The target is a siderophore-interacting protein C-terminal domain-containing protein from Micrococcales, possibly a single domain of it: MLLSDVLPATIAWNPREGDSVLLGAVDADIAIAETVAATLPAKARGRIFLEVADASGIREFSAPGRVCVTWLRRDVGQSMRAAVDAWLAEMLPVEAEREHQVYAWVSGDRAAHALTSD

The starting binder is a nanobody (VHH) of 121 residues: EVQLVESGGGVVQPGGSLRLSCAASGFTVSNYPIYWYRQAAGIERELIASIYSDGIIKYVDSVKGRFTISRDNSENTMYLQMNSLRAEDTGLYYCAAFVEGYGGGGMRLYWGQGTLVTVSS

Predicted starting complex, target first:
Amino acid sequence: MLLSDVLPATIAWNPREGDSVLLGAVDADIAIAETVAATLPAKARGRIFLEVADASGIREFSAPGRVCVTWLRRDVGQSMRAAVDAWLAEMLPVEAEREHQVYAWVSGDRAAHALTSD
Amino acid sequence: EVQLVESGGGVVQPGGSLRLSCAASGFTVSNYPIYWYRQAAGIERELIASIYSDGIIKYVDSVKGRFTISRDNSENTMYLQMNSLRAEDTGLYYCAAFVEGYGGGGMRLYWGQGTLVTVSS
């Protein structure tokens, strides 16, 4: 599976060393997040939120060491959408002060356009 | 193609006012978070104001009470009204937007080229 197979052609996805990334995926879309994460440079930083129904869905997920991977369980009320929204409200403005790009990819219908301030 | 174009910068005396504009194309300003940043020479750029799609506005402490962000959705333009300007407000002012990619996927920051504000006596 190539990155071009999973990202729209109109997105200029090209994270460089030191860029910030946010990925979010649920259930079957986590395989797409694996493909995206495999293309990240070694010094990319940021967060990956992965939502599964319960603990049986948690598995190994490879990402660069500066990218924190967080598993979320629906069965205990955790939500990938809520986690992404919080990050975008609290971290995005701060990350944008750096002289590095910020990329976000969130799978599913209405991808996290987390545009609320809280 | 997403574009942001700032205008309205200039030279002004301390205590004066300026209004900056950020004209957007390729996306609708009311649908995405839009920001103003500034950068003085030799300093990292600094967030100063934000407006979110739900209409919530935030300012950093150094500009509260002096600057007002607004938008005109019919013109697809965001504004920054700057009053009571001080020498430390001198710098290059950028607008930025975090815009969604097609297909419910990726977003990235887009920046304008900046407009220069000089506060000098």

Numbering is sequential along each chain. The site combines a helical patch around target Leu88, Leu92 and Pro93, a largely polar stretch from Ala96 to Gln101, a strand beginning at Val102, and the surface around Leu115. The nanobody's framework meets the polar stretch, CDR3 lies along the strand, and CDR1 and CDR2 reach Leu115. All structures and outcomes here are computed predictions, untested by experiment. Each trial edits the baseline, meaning the best design so far.

Trial 1 makes Arg108Asn in CDR3, where the arginine rests against target Gln101 and Tyr103. The prediction flags this edit as probably looser than the baseline. The variant cannot be placed reliably on the target. Asparagine may be too short to cover the surface that arginine's long chain reaches.

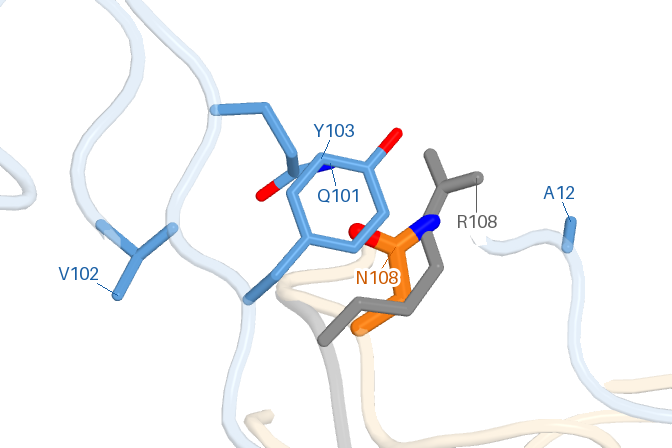
Arg108Asn is overlaid on the baseline pose, with the old side chain gray, the new one orange, and target Ala12, Gln101, Val102 and Tyr103 blue. In every panel, a dashed line is a polar contact in that particular model; a bond that most other predictions lack is treated as absent in the text.

Trial 2, Glu100Trp, replaces a CDR3 glutamate that has no consistent contact with the target. The model says this weakens the interface. No dependable binding arrangement emerges, and no lost contact explains the result, though a bulky ring might disturb the loop's shape.

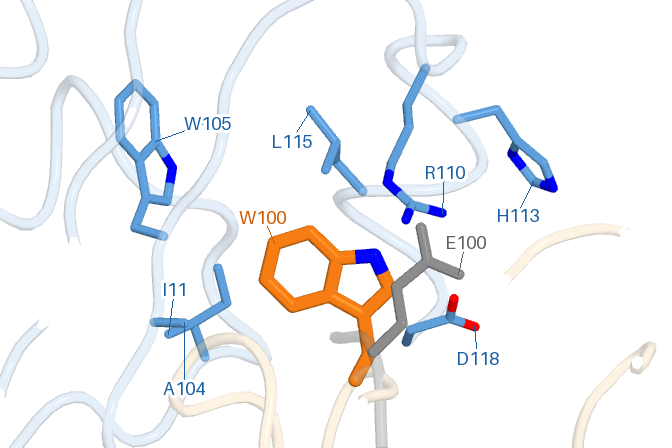
Glu100Trp is shown with target Ile11, Trp105, Arg110 and Leu115.

In trial 3, Tyr35Ser changes a CDR1 tyrosine that lies against target Leu92 and Pro93. The variant looks like a worse binder than the baseline in the prediction, and its position on the target is uncertain. Serine keeps a hydroxyl but lacks the ring, which probably serves to cover this nonpolar patch.

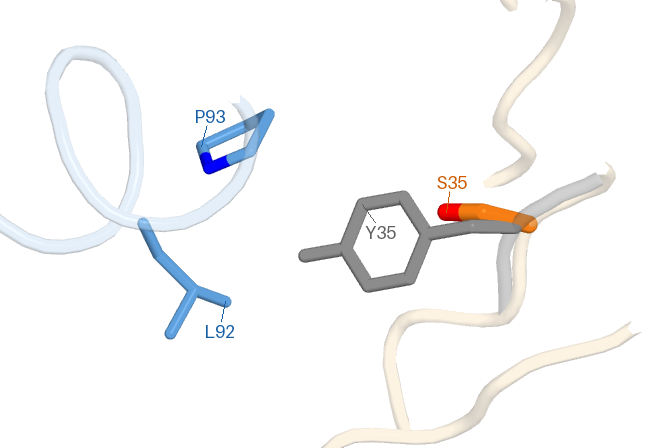
Tyr35Ser is overlaid on the baseline pose beside target Leu92 and Pro93.

Trial 4 tests Tyr52Ile in CDR2, where the tyrosine leans on target Ser117. The edit is flagged as probably looser in predicted binding. With no trustworthy pose to inspect, one can only suggest that branched isoleucine fits this spot less well than a flat ring.

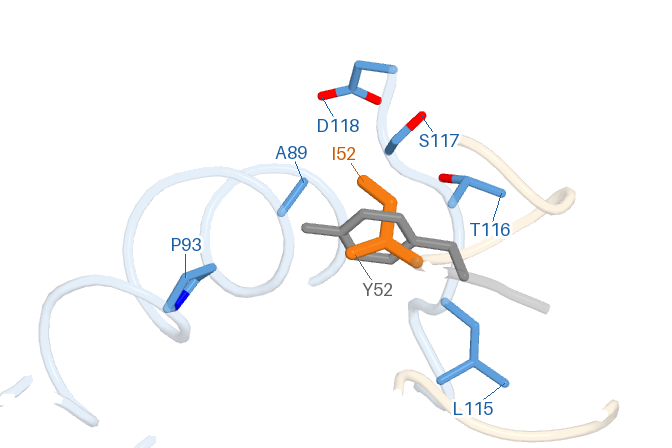
Tyr52Ile is superimposed on the baseline pose with target Pro93, Leu115, Thr116 and Ser117.

Trial 5 is Gly105Met, at a CDR3 glycine that grazes target Ile11, Ala104, Trp105 and Val106. The model says the interface is left about as strong as before, so the baseline stays. Methionine contacts target Pro8 and Ile11, and its backbone hydrogen-bonds to Trp105. The cost of ordering a long, flexible side chain may cancel those gains.

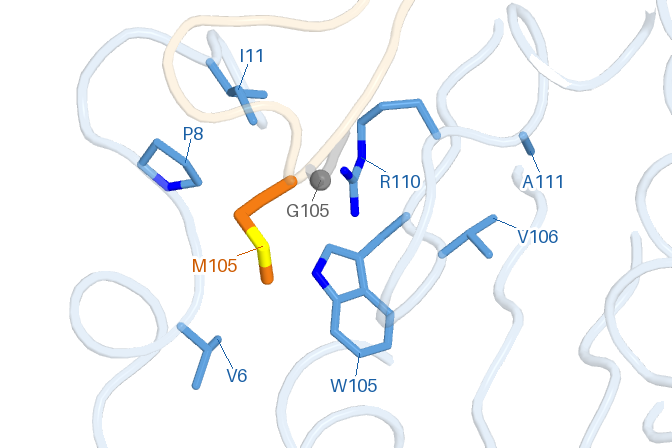
Gly105Met is shown with target Pro8, Ile11, Trp105 and Val106.

Trial 6 makes Met107Val in CDR3, where the methionine's backbone hydrogen-bonds to that of target Ala104. This variant is predicted to be a worse binder than the baseline, and its docking is unresolved. Valine could in principle form the same backbone bond, so its shorter reach or its branching near the backbone is the likelier problem.

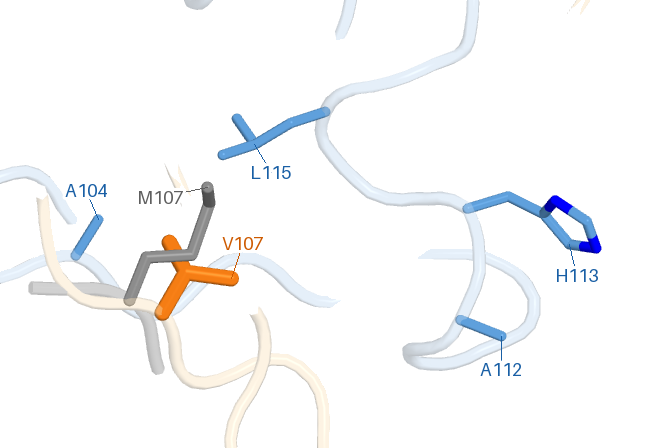
Met107Val is shown with target Ala104, Ala112, His113 and Leu115.

Trial 7, Asp54Glu, lengthens a CDR2 side chain that only brushes target Leu115, Thr116 and Ser117. The prediction marks it as probably looser than the baseline. No reliable pose results. Since the charge is unchanged, the loop may prefer aspartate's compact shape, but the contacts do not settle this.

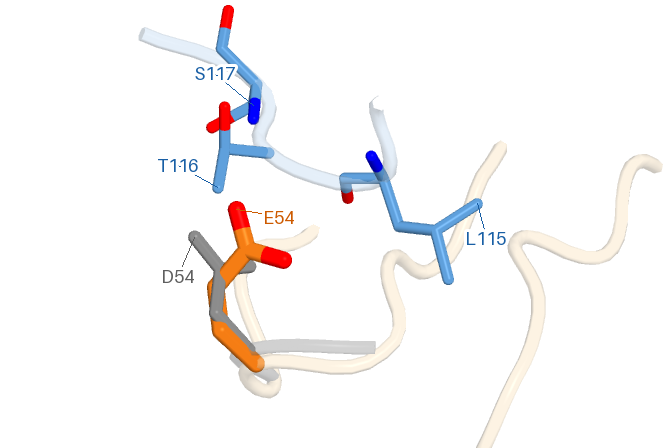
Asp54Glu is overlaid on the baseline pose near target Leu115, Thr116 and Ser117.

Trial 8 tests Met107Tyr, at the CDR3 methionine whose backbone pairs with target Ala104. The model says this strengthens the interface, and the variant becomes the baseline. Tyrosine keeps the backbone bond, packs against target Ala104 and Leu115, and hydrogen-bonds to Asp109 and to the backbone of Arg110 and Ala111. Binder Gly105 also gains a backbone pairing with target Val106. The ring probably fills a nonpolar space while holding its hydroxyl out to polar partners, which neither methionine nor valine can do.

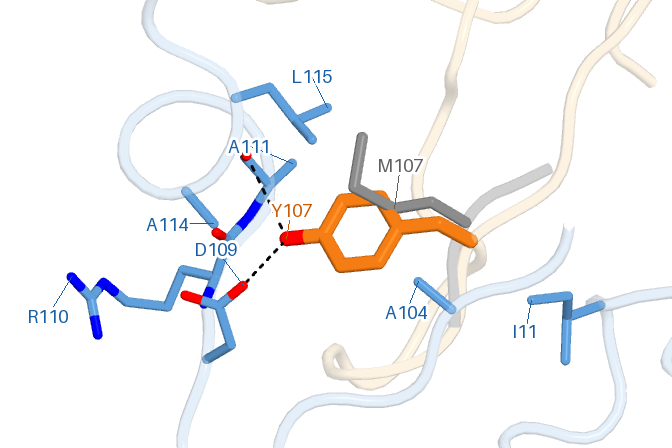
Met107Tyr is shown with target Ala104, Asp109, Arg110, Ala111 and Leu115.

In trial 9, Tyr35Trp enlarges the CDR1 ring that covers target Leu92 and Pro93. As modelled, the variant looks like a worse binder than the baseline. Tryptophan still touches Leu92 but not Pro93, and binder Leu47 loses its own contact with that proline. The larger ring seems to spoil a close fit shared with the framework.

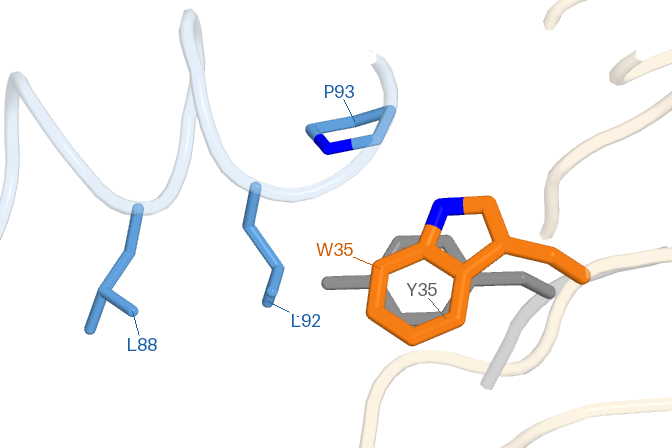
Tyr35Trp is shown with target Leu88, Leu92 and Pro93.

Trial 10, Tyr35Asp, puts an acid in place of the same tyrosine over target Leu92 and Pro93. Predicted binding is flagged as probably far looser than the baseline's. The variant has no well-defined placement. Aspartate would both remove the ring and bring a charge against a nonpolar surface, a plausible double penalty.

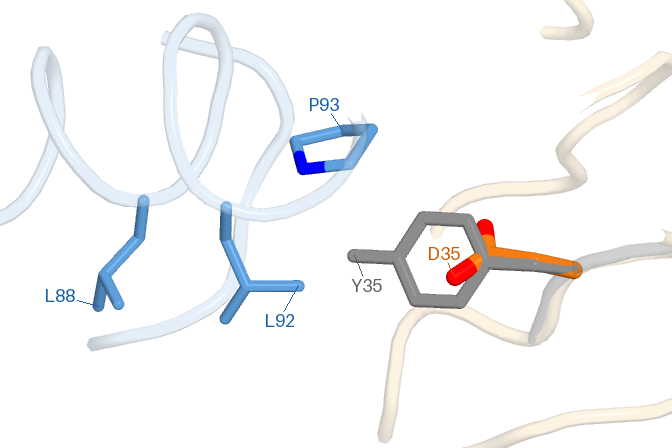
Tyr35Asp is overlaid on the baseline pose beside target Leu88, Leu92 and Pro93.

Trial 11 makes Ser53Tyr in CDR2, where the serine now only skims target Leu115 and Thr116. The model says this greatly weakens the interface, and it cannot position the variant with confidence. There may be no room for a ring here, since light contact need not mean empty space.

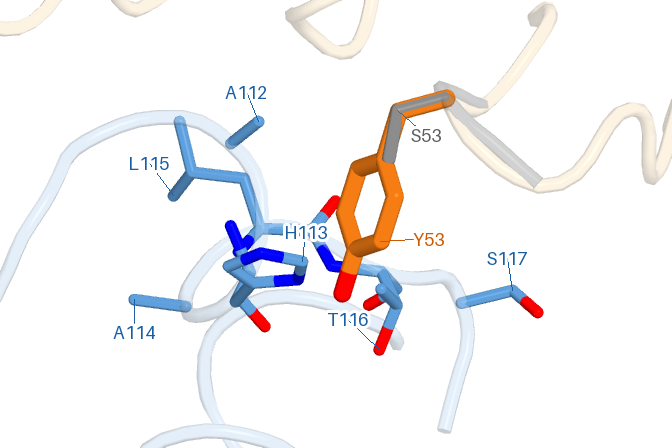
Ser53Tyr is superimposed on the baseline pose with target Ala112 through Ser117.

Trial 12 is Tyr107Asp. This CDR3 tyrosine sits against target Ala104 and Leu115, with hydrogen bonds to Asp109 and the backbone of Ala104, Arg110 and Ala111. The variant is expected to be a far worse binder than the baseline, and no convincing pose is found. Aspartate probably cannot fill the ring's space, and it may also repel target Asp109.

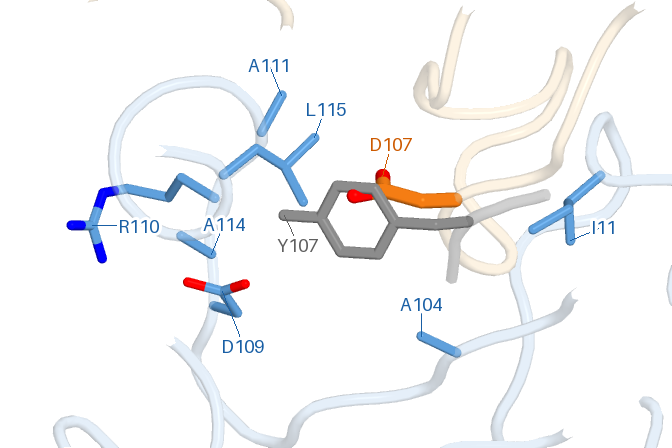
Tyr107Asp is overlaid on the baseline pose with target Ala104, Asp109, Arg110, Ala111 and Leu115.

Trial 13, Phe98Trp, changes a CDR3 ring nestled among target Leu88, Leu92, Val102, Ala104 and Leu115. The prediction flags it as probably much looser than the baseline. The binding geometry becomes uncertain. Phenylalanine likely fills this hydrophobic pocket already, leaving too little room for tryptophan's fused rings.

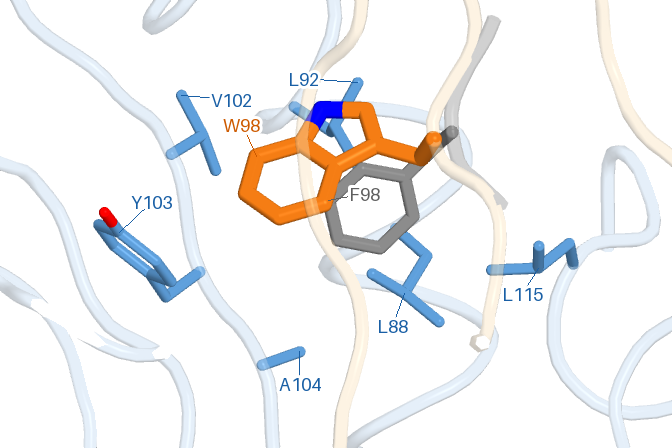
Phe98Trp is overlaid on the baseline pose among target Leu88, Leu92, Val102, Ala104 and Leu115.

In trial 14, Gly106Ala adds a methyl group to a CDR3 residue in faint contact with target Ile11, Ala104 and Trp105. The model says this strengthens the interface, so the edit joins Met107Tyr in the baseline. Alanine packs against target Ile11. Elsewhere, binder Asp54 meets target Thr116 and the backbone of binder Gly104 hydrogen-bonds to target Trp105, while binder Tyr102 loses a backbone bond to target Thr10. The methyl may help both by burying nonpolar surface and by stiffening a glycine-rich loop.

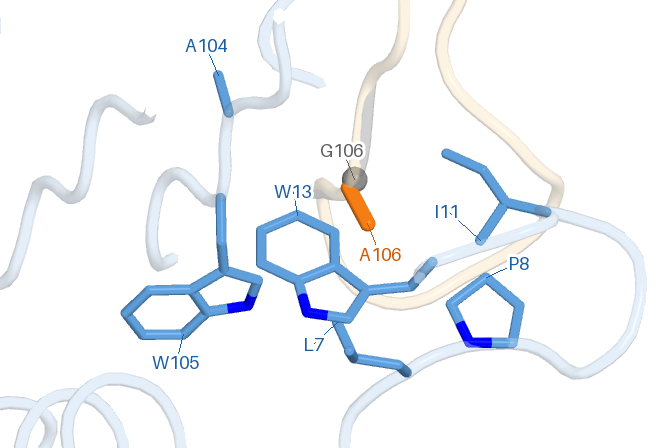
Gly106Ala is shown with target Ile11, Trp13, Ala104 and Trp105.

Trial 15 makes Gly101Leu, at a CDR3 glycine that lightly touches target Pro8, Thr10 and Ile11. In the prediction the variant looks like a better binder than the baseline, and the edit is carried forward. Leucine settles against target Ala12 and Trp13. Binder Leu47 gains packing with target Glu97, and the bond from binder Tyr107 to the target Arg110 backbone reappears. Leucine probably anchors the loop on nonpolar surface that glycine cannot reach.

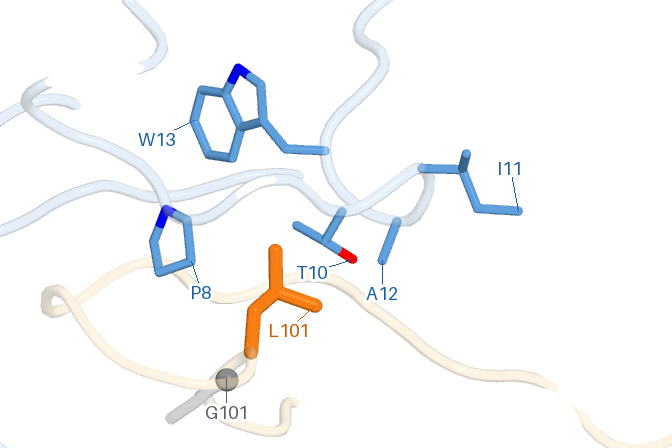
Gly101Leu is shown with target Pro8, Thr10, Ile11, Ala12 and Trp13.

Trial 16 tests Asp54Tyr in CDR2, where the aspartate now makes only marginal contact with target Thr116. The edit is flagged as probably looser in computed binding. Tyrosine finds no lasting partner on the target. The contacts explain little, but the result with glutamate also suggests that larger residues suit this loop position poorly.

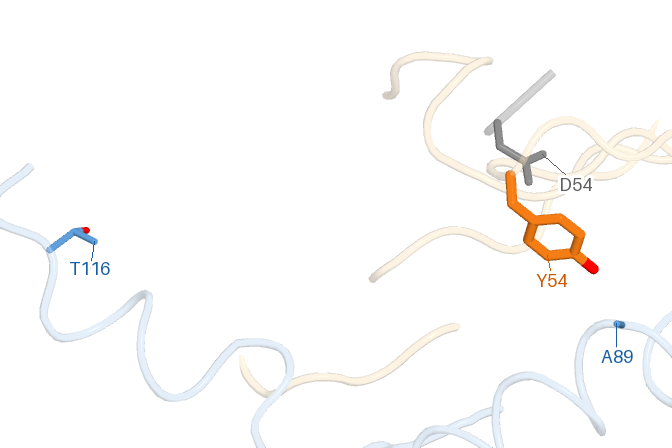
Asp54Tyr is shown with target Ala89 and Thr116.

Trial 17, Glu100Lys, reverses the charge of a CDR3 residue that now grazes target Asp109 and Ala111. The model says this weakens the interface severely. Lysine forms a salt bridge with target Asp109, but the nanobody shifts. Binder Tyr35 leaves target Leu92 and Pro93, and binder Tyr37 loses its bond to the Pro93 backbone. Binder Arg45 and Tyr94 come against target Arg98, putting the arginines' positive charges close together. The salt bridge apparently cannot repay that disruption.

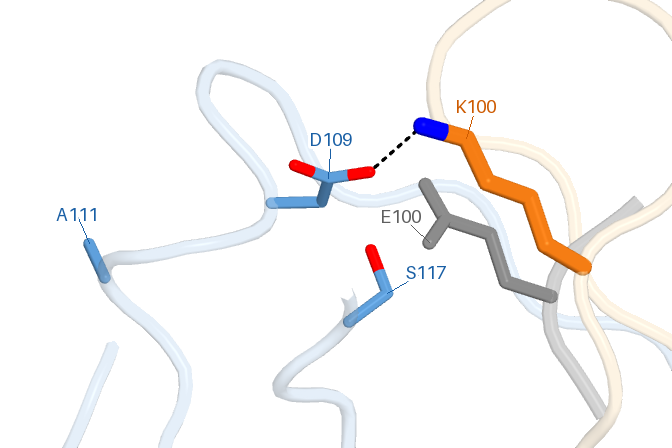
Glu100Lys is shown with target Asp109, Ala111 and Ser117.

The best design overall carries Gly101Leu, Gly106Ala and Met107Tyr, and is predicted to bind far better than the start, with a confidently modelled interface: EVQLVESGGGVVQPGGSLRLSCAASGFTVSNYPIYWYRQAAGIERELIASIYSDGIIKYVDSVKGRFTISRDNSENTMYLQMNSLRAEDTGLYYCAAFVELYGGGAYRLYWGQGTLVTVSS

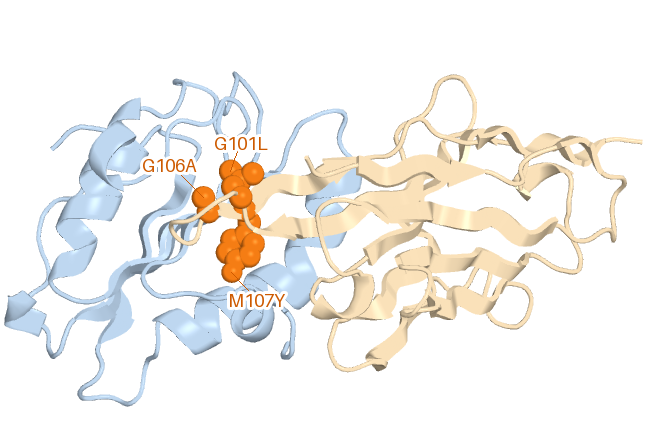
The whole final complex is shown with the target pale blue, the binder pale orange and the side chains that differ from the start as orange spheres.

Against this target, the predictions favor a CDR3 that pairs with the target strand from Val102 to Val106, using the backbone of binder Gly105, Tyr107 and Leu109, with well-fitted side chains around it. Binder position 107 does best with tyrosine, which combines packing with hydrogen bonds, and position 98 with phenylalanine in the hydrophobic pocket. Leucine at 101 and alanine at 106 add nonpolar contact, both meeting target Trp13 in the final complex, while the long binder Arg108 spans target Ala12 and Tyr103.

Outside CDR3, the predictions favor keeping binder Tyr35 over target Leu92 and Pro93. Framework residues Tyr37, Gln39, Arg45, Leu47 and Trp111 hold the target between Pro93 and Glu99, though no trial edits them. The changes the predictions disfavor in the binder are tryptophan at 35, 98 or 100, shorter side chains at 35, 52, 107 or 108, and extra bulk at 53 or 54. They also weigh heavily against aspartate at 35 or 107 and against lysine at 100, where a new salt bridge comes with a loss of packing elsewhere.